The target was a bacterial phage-related protein: MKRLPARFFRSANNVEPVKEWLKTLDREDCRIIGSDIKDVEFSFPIGLPLCRALSGYKDLWEIRSKITGGKIARVIFYISNGEMILLHGFIKKSQKTPKKEIDLAVKRQKEHQKYD

The starting binder was a nanobody, numbered sequentially along its chain: EVQLVESGGGLVQPGGSLRLSCAASGVTPGDTRMGWFRQAPGKGREFVATHKTVVGIVRTNYADSVKGRFTISRDNAGNSVYLQMNSLRAEDTAVYYCLFVQFKGDDYLSYPAYWGQGTQVTVSS

Computed backbone of the complex, before any changes:
Amino acid sequence: MKRLPARFFRSANNVEPVKEWLKTLDREDCRIIGSDIKDVEFSFPIGLPLCRALSGYKDLWEIRSKITGGKIARVIFYISNGEMILLHGFIKKSQKTPKKEIDLAVKRQKEHQKYD
Amino acid sequence: EVQLVESGGGLVQPGGSLRLSCAASGVTPGDTRMGWFRQAPGKGREFVATHKTVVGIVRTNYADSVKGRFTISRDNAGNSVYLQMNSLRAEDTAVYYCLFVQFKGDDYLSYPAYWGQGTQVTVSS
């Protein structure tokens, strides 16, 4: 079994965007998303419906959580030194991940790699 | 304290079936995950199947190598998990371990996993 511990990306301003985003959610949604992150920690590699690689982005993955209200929460991560680095979280109704959300995750990935 | 008892392993011919059981005791009410992992000789422990109930929502997931052949289920109380293994192959030979997670708190991110002692499954002619 490969355990892949999750860590929050931390910006240069000492902010953890995914951690702060989770705090903005209803408790039920936060619990659903947290439990899905924990599933990936224990079960990676694991595929849909829970987790997938982002097409066209060699090192990026997303966790997909069906939350309340028929919505899907997405958490984008990459793997660094045997850890899952949580880069960006968002909620969209569409099945496709908008490019601007992926671009933000890529920006944070590059920032993390500079200080890794 | 949470304790897990696995059963149902054994020797079976290719194409055969086995049903594994794992009973959890010492559990408290709440959202939980139960699942099965396996470890073949000389290899790392790999994910097989999971059954999770969170906020009244049930989810199951399977490793690609077992989809369509294995089925995970839980009893109504949620304290026992079962793995029905059909169309068994030699590569399914492994020690099968039960996993239990009791989720707590506001975000469910940091709770210990509990493991069973394992039950041997051997698929051989």

All structures and changes in binding described here came from prediction, not measurement.

## Design 1: position 113

Changing A to V at position 113 of the binder's CDR3 had a negative predicted effect. Both side chains lay against target F42, but binder Y108 moved from target R31 and S35 to L22, suggesting that the extra bulk disturbed the loop.

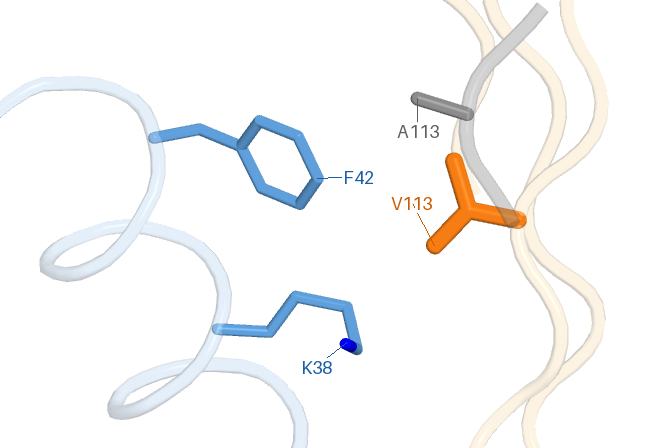
A to V at position 113 near target K38 and F42, with the old side chain gray, the new one orange and target residues blue. In every panel, a dashed line is a polar contact in that particular model; the description keeps to bonds found in a majority of the models.

## Design 2: position 103

For F to S at position 103, the predicted effect was strongly negative. The CDR3 ring had rested on target S35, and without it no reliable complex emerged. Serine was probably too small to replace that packing.

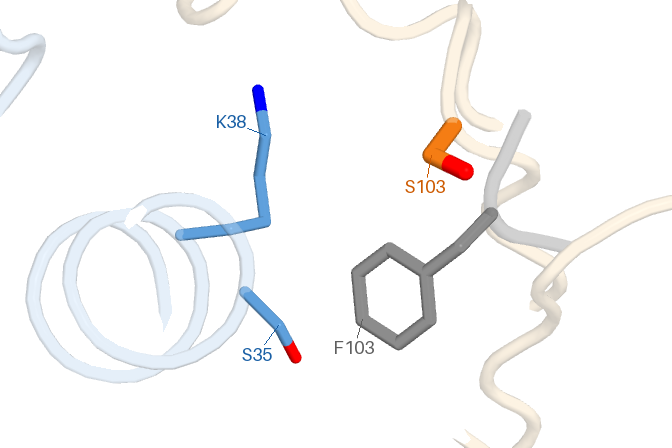
F to S at position 103, with target S35 and K38.

## Design 3: positions 52 and 107

Pairing K to D at position 52 with D to V at position 107 gave a strongly negative predicted effect and no dependable binding geometry. In CDR2, K52 had formed salt bridges with target D36 and D39, which aspartate would likely repel, though either mutation could have contributed.

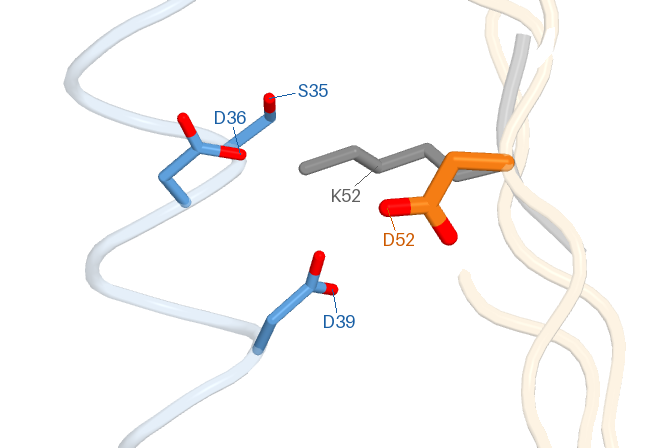
K to D at position 52, overlaid on the earlier pose beside target S35, D36 and D39.

## Design 4: position 109

The predicted effect of L to P at position 109 was roughly neutral. Leucine's packing against target F8, G34 and I37 gave way to a backbone hydrogen bond with target K38, perhaps an even trade. The starting nanobody remained the template, the best design so far.

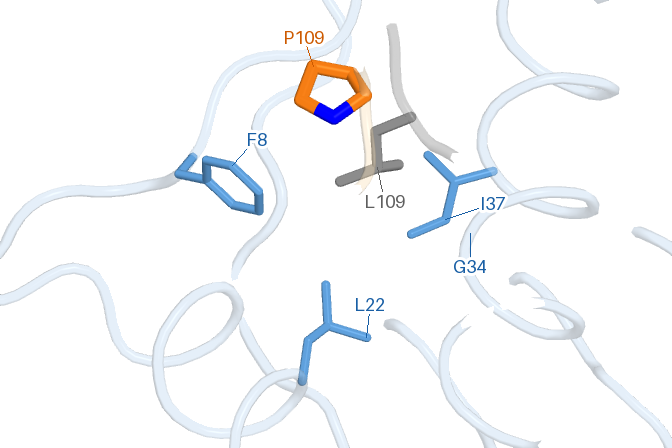
L to P at position 109, with target F8, L22, G34 and I37.

## Design 5: position 107

D to E at position 107 was strongly negative in the prediction. Aspartate had only grazed the target around R31, and glutamate found no lasting partner. Binder G105 and Y108 both lost contact with target R31, so the longer side chain may have reshaped CDR3.

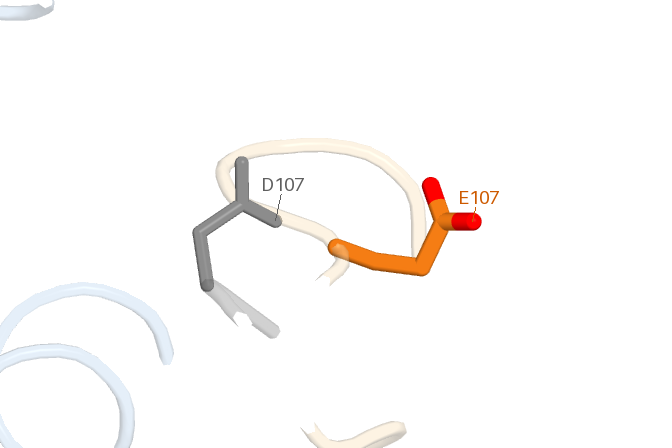
D to E at position 107, with the old binder overlaid on the new pose.

## Design 6: position 112

P to S at position 112 had a positive predicted effect, and this design became the template. Neither residue consistently touched the target, but binder V101 replaced W115 against target F42, and binder Y111 gained a hydrogen bond to target R3. Removing proline's rigidity may have let CDR3 settle differently.

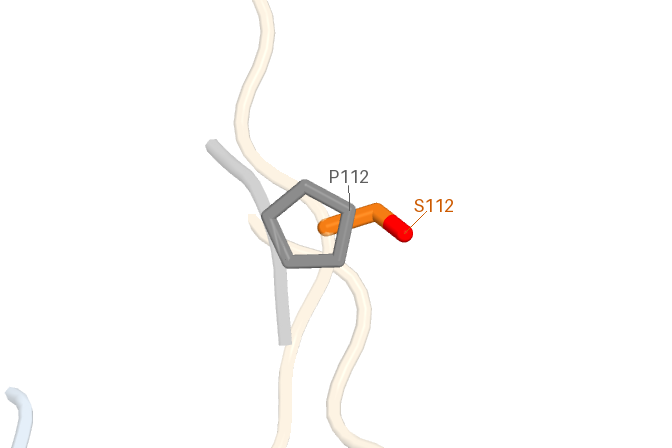
P to S at binder position 112.

## Design 7: positions 103 and 109

Together, F to S at position 103 and L to D at position 109 had a negative predicted effect. Most of their contact with target F8 and the helix from G34 to K38 disappeared, and the binder shifted. Small polar groups were presumably poor substitutes for two hydrophobic side chains.

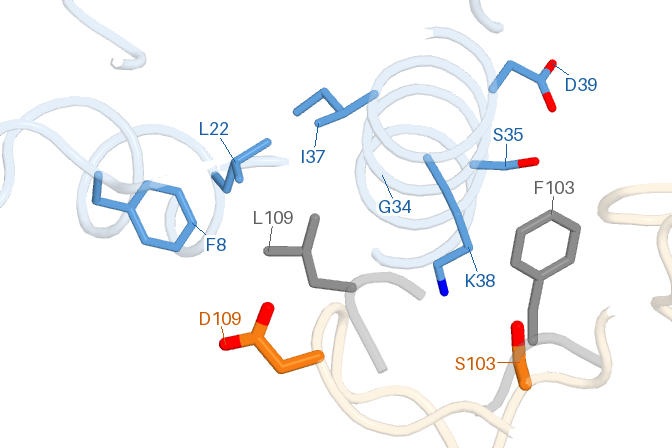
F to S at position 103 and L to D at position 109, with target F8, S35, I37 and K38.

## Design 8: positions 59 and 105

The prediction was strongly negative for R to M at position 59 with G to L at position 105. Both sites exchanged hydrogen bonds for packing: binder 59 left the backbone of target K66 for I32, while binder 105 lost its backbone bond to target R31 and leaned on it instead. The added packing apparently did not compensate.

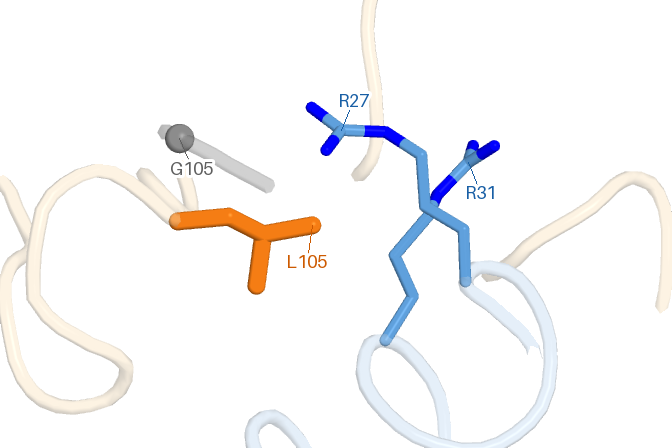
G to L at position 105, with target R27 and R31.

## Design 9: positions 54 and 108

V to P at position 54 plus Y to N at position 108 produced a strongly negative predicted effect. Both original residues had covered target R31 and S35. The variant could not be placed reliably, leaving lost packing and a distorted CDR2 as possible causes.

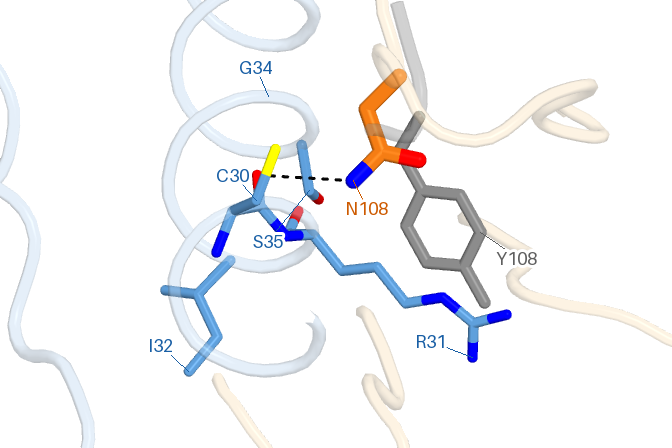
Y to N at position 108, with target R31, G34 and S35.

## Design 10: positions 59 and 108

With R to Q at position 59 and Y to V at position 108, the predicted effect was negative. The shorter glutamine lost the hydrogen bond to target K66. Valine sat against target L22 and G34 rather than R31 and S35, and binder L109 lost target G34 and I37.

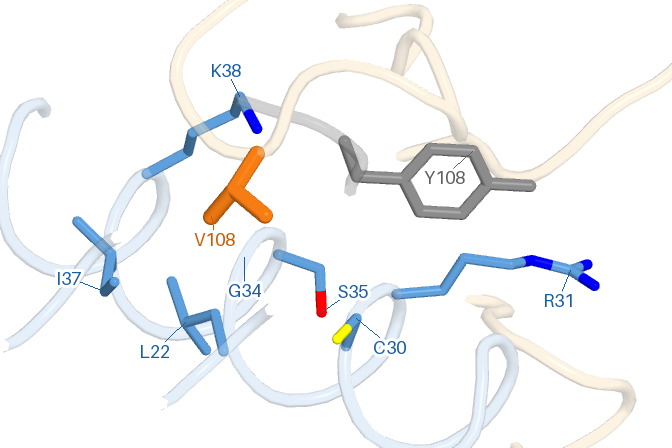
Y to V at position 108, with target L22, R31, G34, S35 and K38.

## Design 11: positions 110 and 111

S to T at position 110 and Y to S at position 111 had a positive predicted effect, and both entered the template. Binder T110 only brushed target K38, while binder S111 kept that contact but gave up target R3 and F42. Framework F37 reached target S43, yet the contacts did not readily explain the gain.

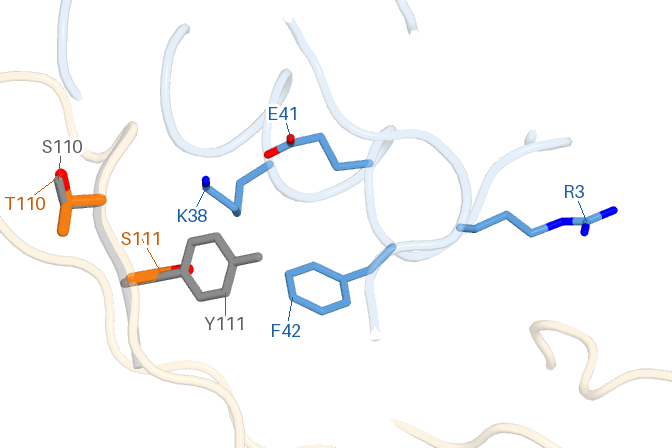
S to T at position 110 and Y to S at position 111, with target R3, K38, E41 and F42.

## Design 12: positions 103 and 105

Combining F to W at position 103 with G to H at position 105 was strongly negative in the prediction. Tryptophan added contact with target G34, and histidine hydrogen-bonded to target R27. However, binder Y108 lost target R31 and S35, and binder L109 lost target G34, as though the larger residues had crowded their neighbours.

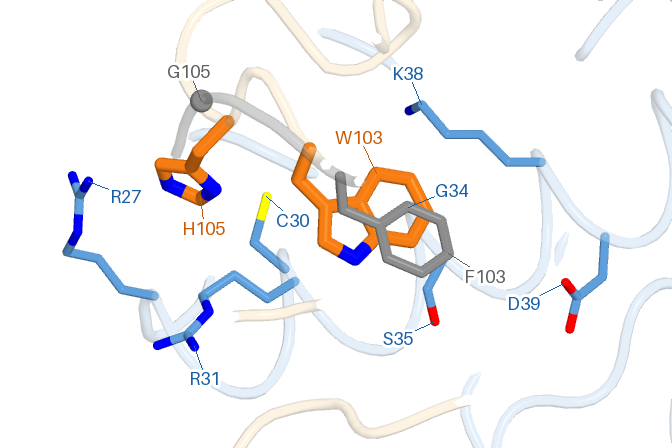
F to W at position 103 and G to H at position 105, with target R27, R31, G34 and S35.

## Design 13: positions 57 and 99

I to P at position 57 and L to F at position 99 had a strongly negative predicted effect, with no convincing complex. Binder I57 had skimmed target I32, and binder L99 had rested against target F42. Proline may have strained CDR2, or the new ring may have lacked room.

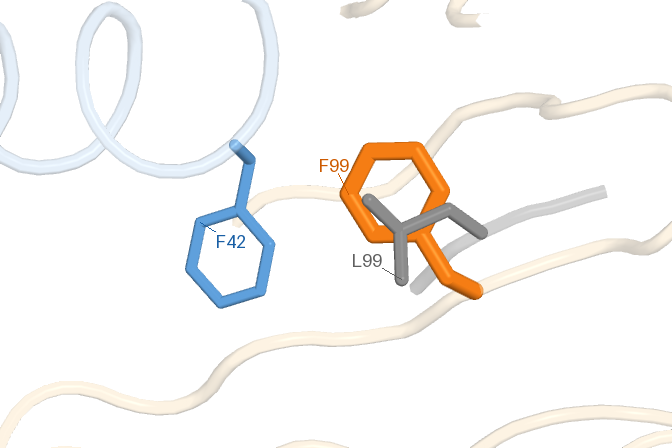
L to F at position 99, with target F42.

## Design 14: positions 33 and 108

R to L at position 33 with Y to G at position 108 came out about neutral in the prediction, so the template stayed. Target D39 lost its salt bridges to binder R33 and K52, and the tyrosine's packing vanished. New hydrogen bonds, from binder T50 to target D39 and binder S111 to target K38, may have compensated.

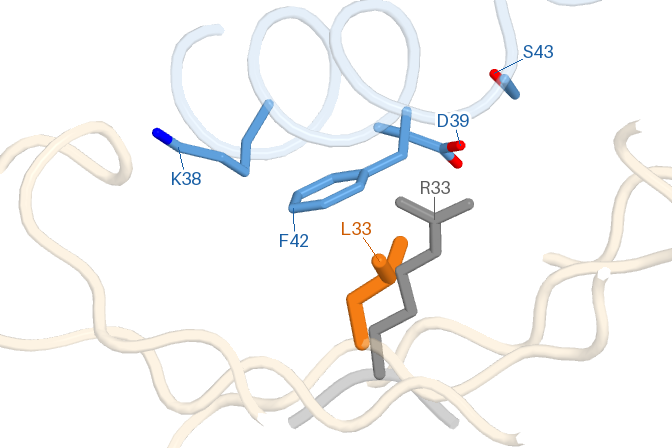
R to L at position 33, with target K38, D39, F42 and S43.

## Design 15: positions 52 and 99

The predicted effect of K to Y at position 52 with L to I at position 99 was strongly negative. Isoleucine still touched target F42. Tyrosine hydrogen-bonded to target D36 but could not replace lysine's two salt bridges, and the binder shifted. Lost charge was a plausible cause, though not tested alone.

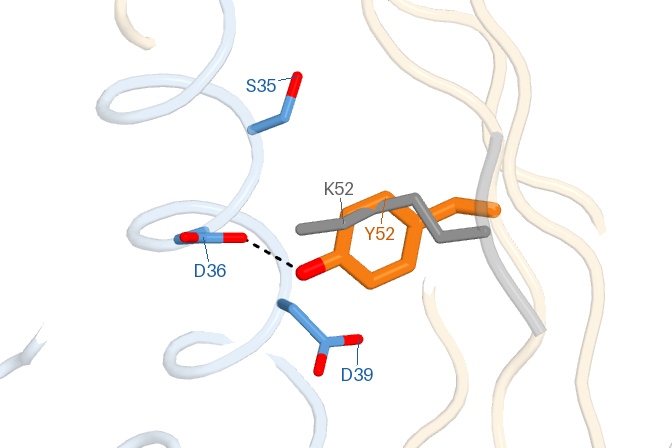
K to Y at position 52, with target S35, D36 and D39.

## Design 16: positions 101 and 111

For V to L at position 101 with S to E at position 111, the predicted effect was positive, and both joined the template. The longer leucine reached target K38 as well as F42. Glutamate formed salt bridges with target K2 and K38, despite lying near the like-charged target E41. Either mutation, or both, could have driven the gain.

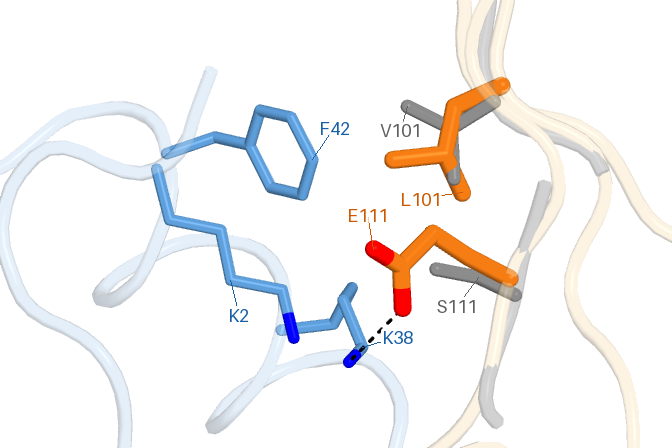
V to L at position 101 and S to E at position 111, with target K2, K38 and F42.

## Design 17: positions 105 and 106

G to L at position 105 alongside D to T at position 106 gave a strongly negative predicted effect. Leucine lay against target R31, which lost both its hydrogen bond to the backbone of binder 106 and its contact with binder Y108. This stretch may have depended on glycine's small size or flexibility.

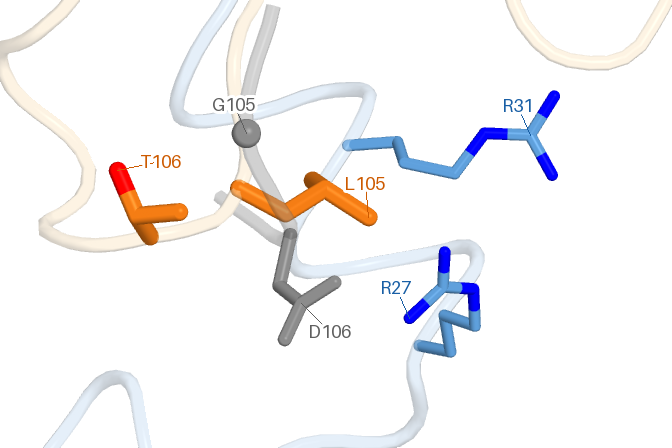
G to L at position 105 and D to T at position 106, with target R27 and R31.

## Design 18: position 99

L to V at position 99 had a strongly negative predicted effect. Valine no longer held contact with target F42, probably because it was too short. Binder R33 also lost its hydrogen bond to target S43, and framework F47 came away from target I46.

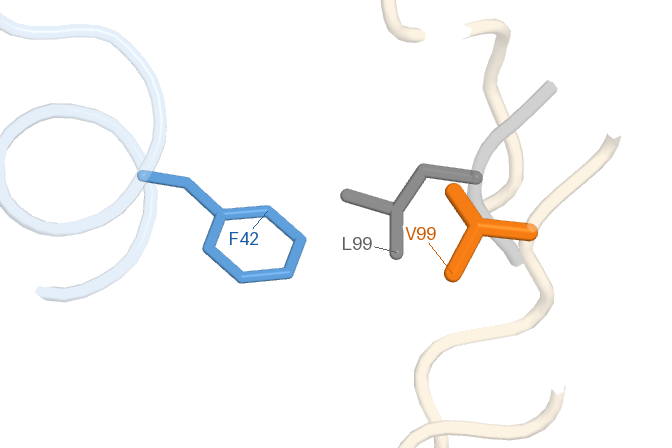
L to V at position 99, with target F42.

## What the predictions favored

Design 16 was the best overall, with predicted binding far better than the start: EVQLVESGGGLVQPGGSLRLSCAASGVTPGDTRMGWFRQAPGKGREFVATHKTVVGIVRTNYADSVKGRFTISRDNAGNSVYLQMNSLRAEDTAVYYCLFLQFKGDDYLTESAYWGQGTQVTVSS

It carried V to L at position 101, S to T at position 110, Y to E at position 111 (by way of serine) and P to S at position 112.

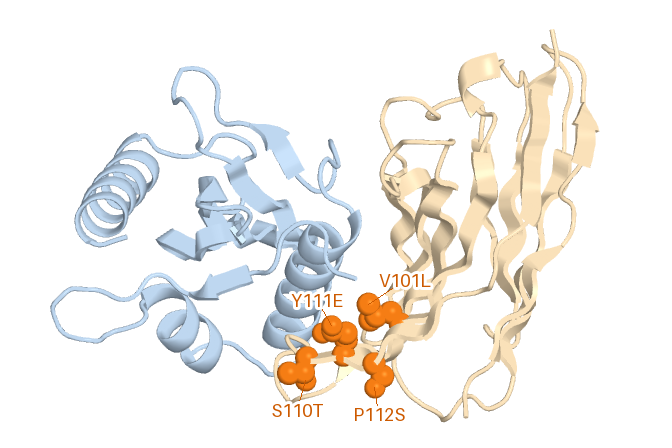
The final complex, with the target pale blue, the binder pale orange and side chains differing from the start as orange spheres.

The predictions favored a binder that matched the charges along the target helix: positive K52 facing target D36 and D39, and acidic E111 facing target K2 and K38. They also favored well-fitted hydrophobic residues, with binder L99 and L101 on target F42, binder F103 over target S35 and K38, and a small alanine at 113. Serine did better than proline at 112. Binder R33, Y108 and L109 contributed contacts but were replaceable in some designs.

The changes to avoid were shortening binder L99, replacing F103 with serine, and enlarging D107 or A113. Replacing binder K52, R59 or G105, or putting proline into CDR2, also fared poorly, though only paired mutations tested these. Every design that moved binder Y108 from target R31 toward L22 had a negative predicted effect, suggesting that preserving the shape of CDR3 mattered more than adding contacts.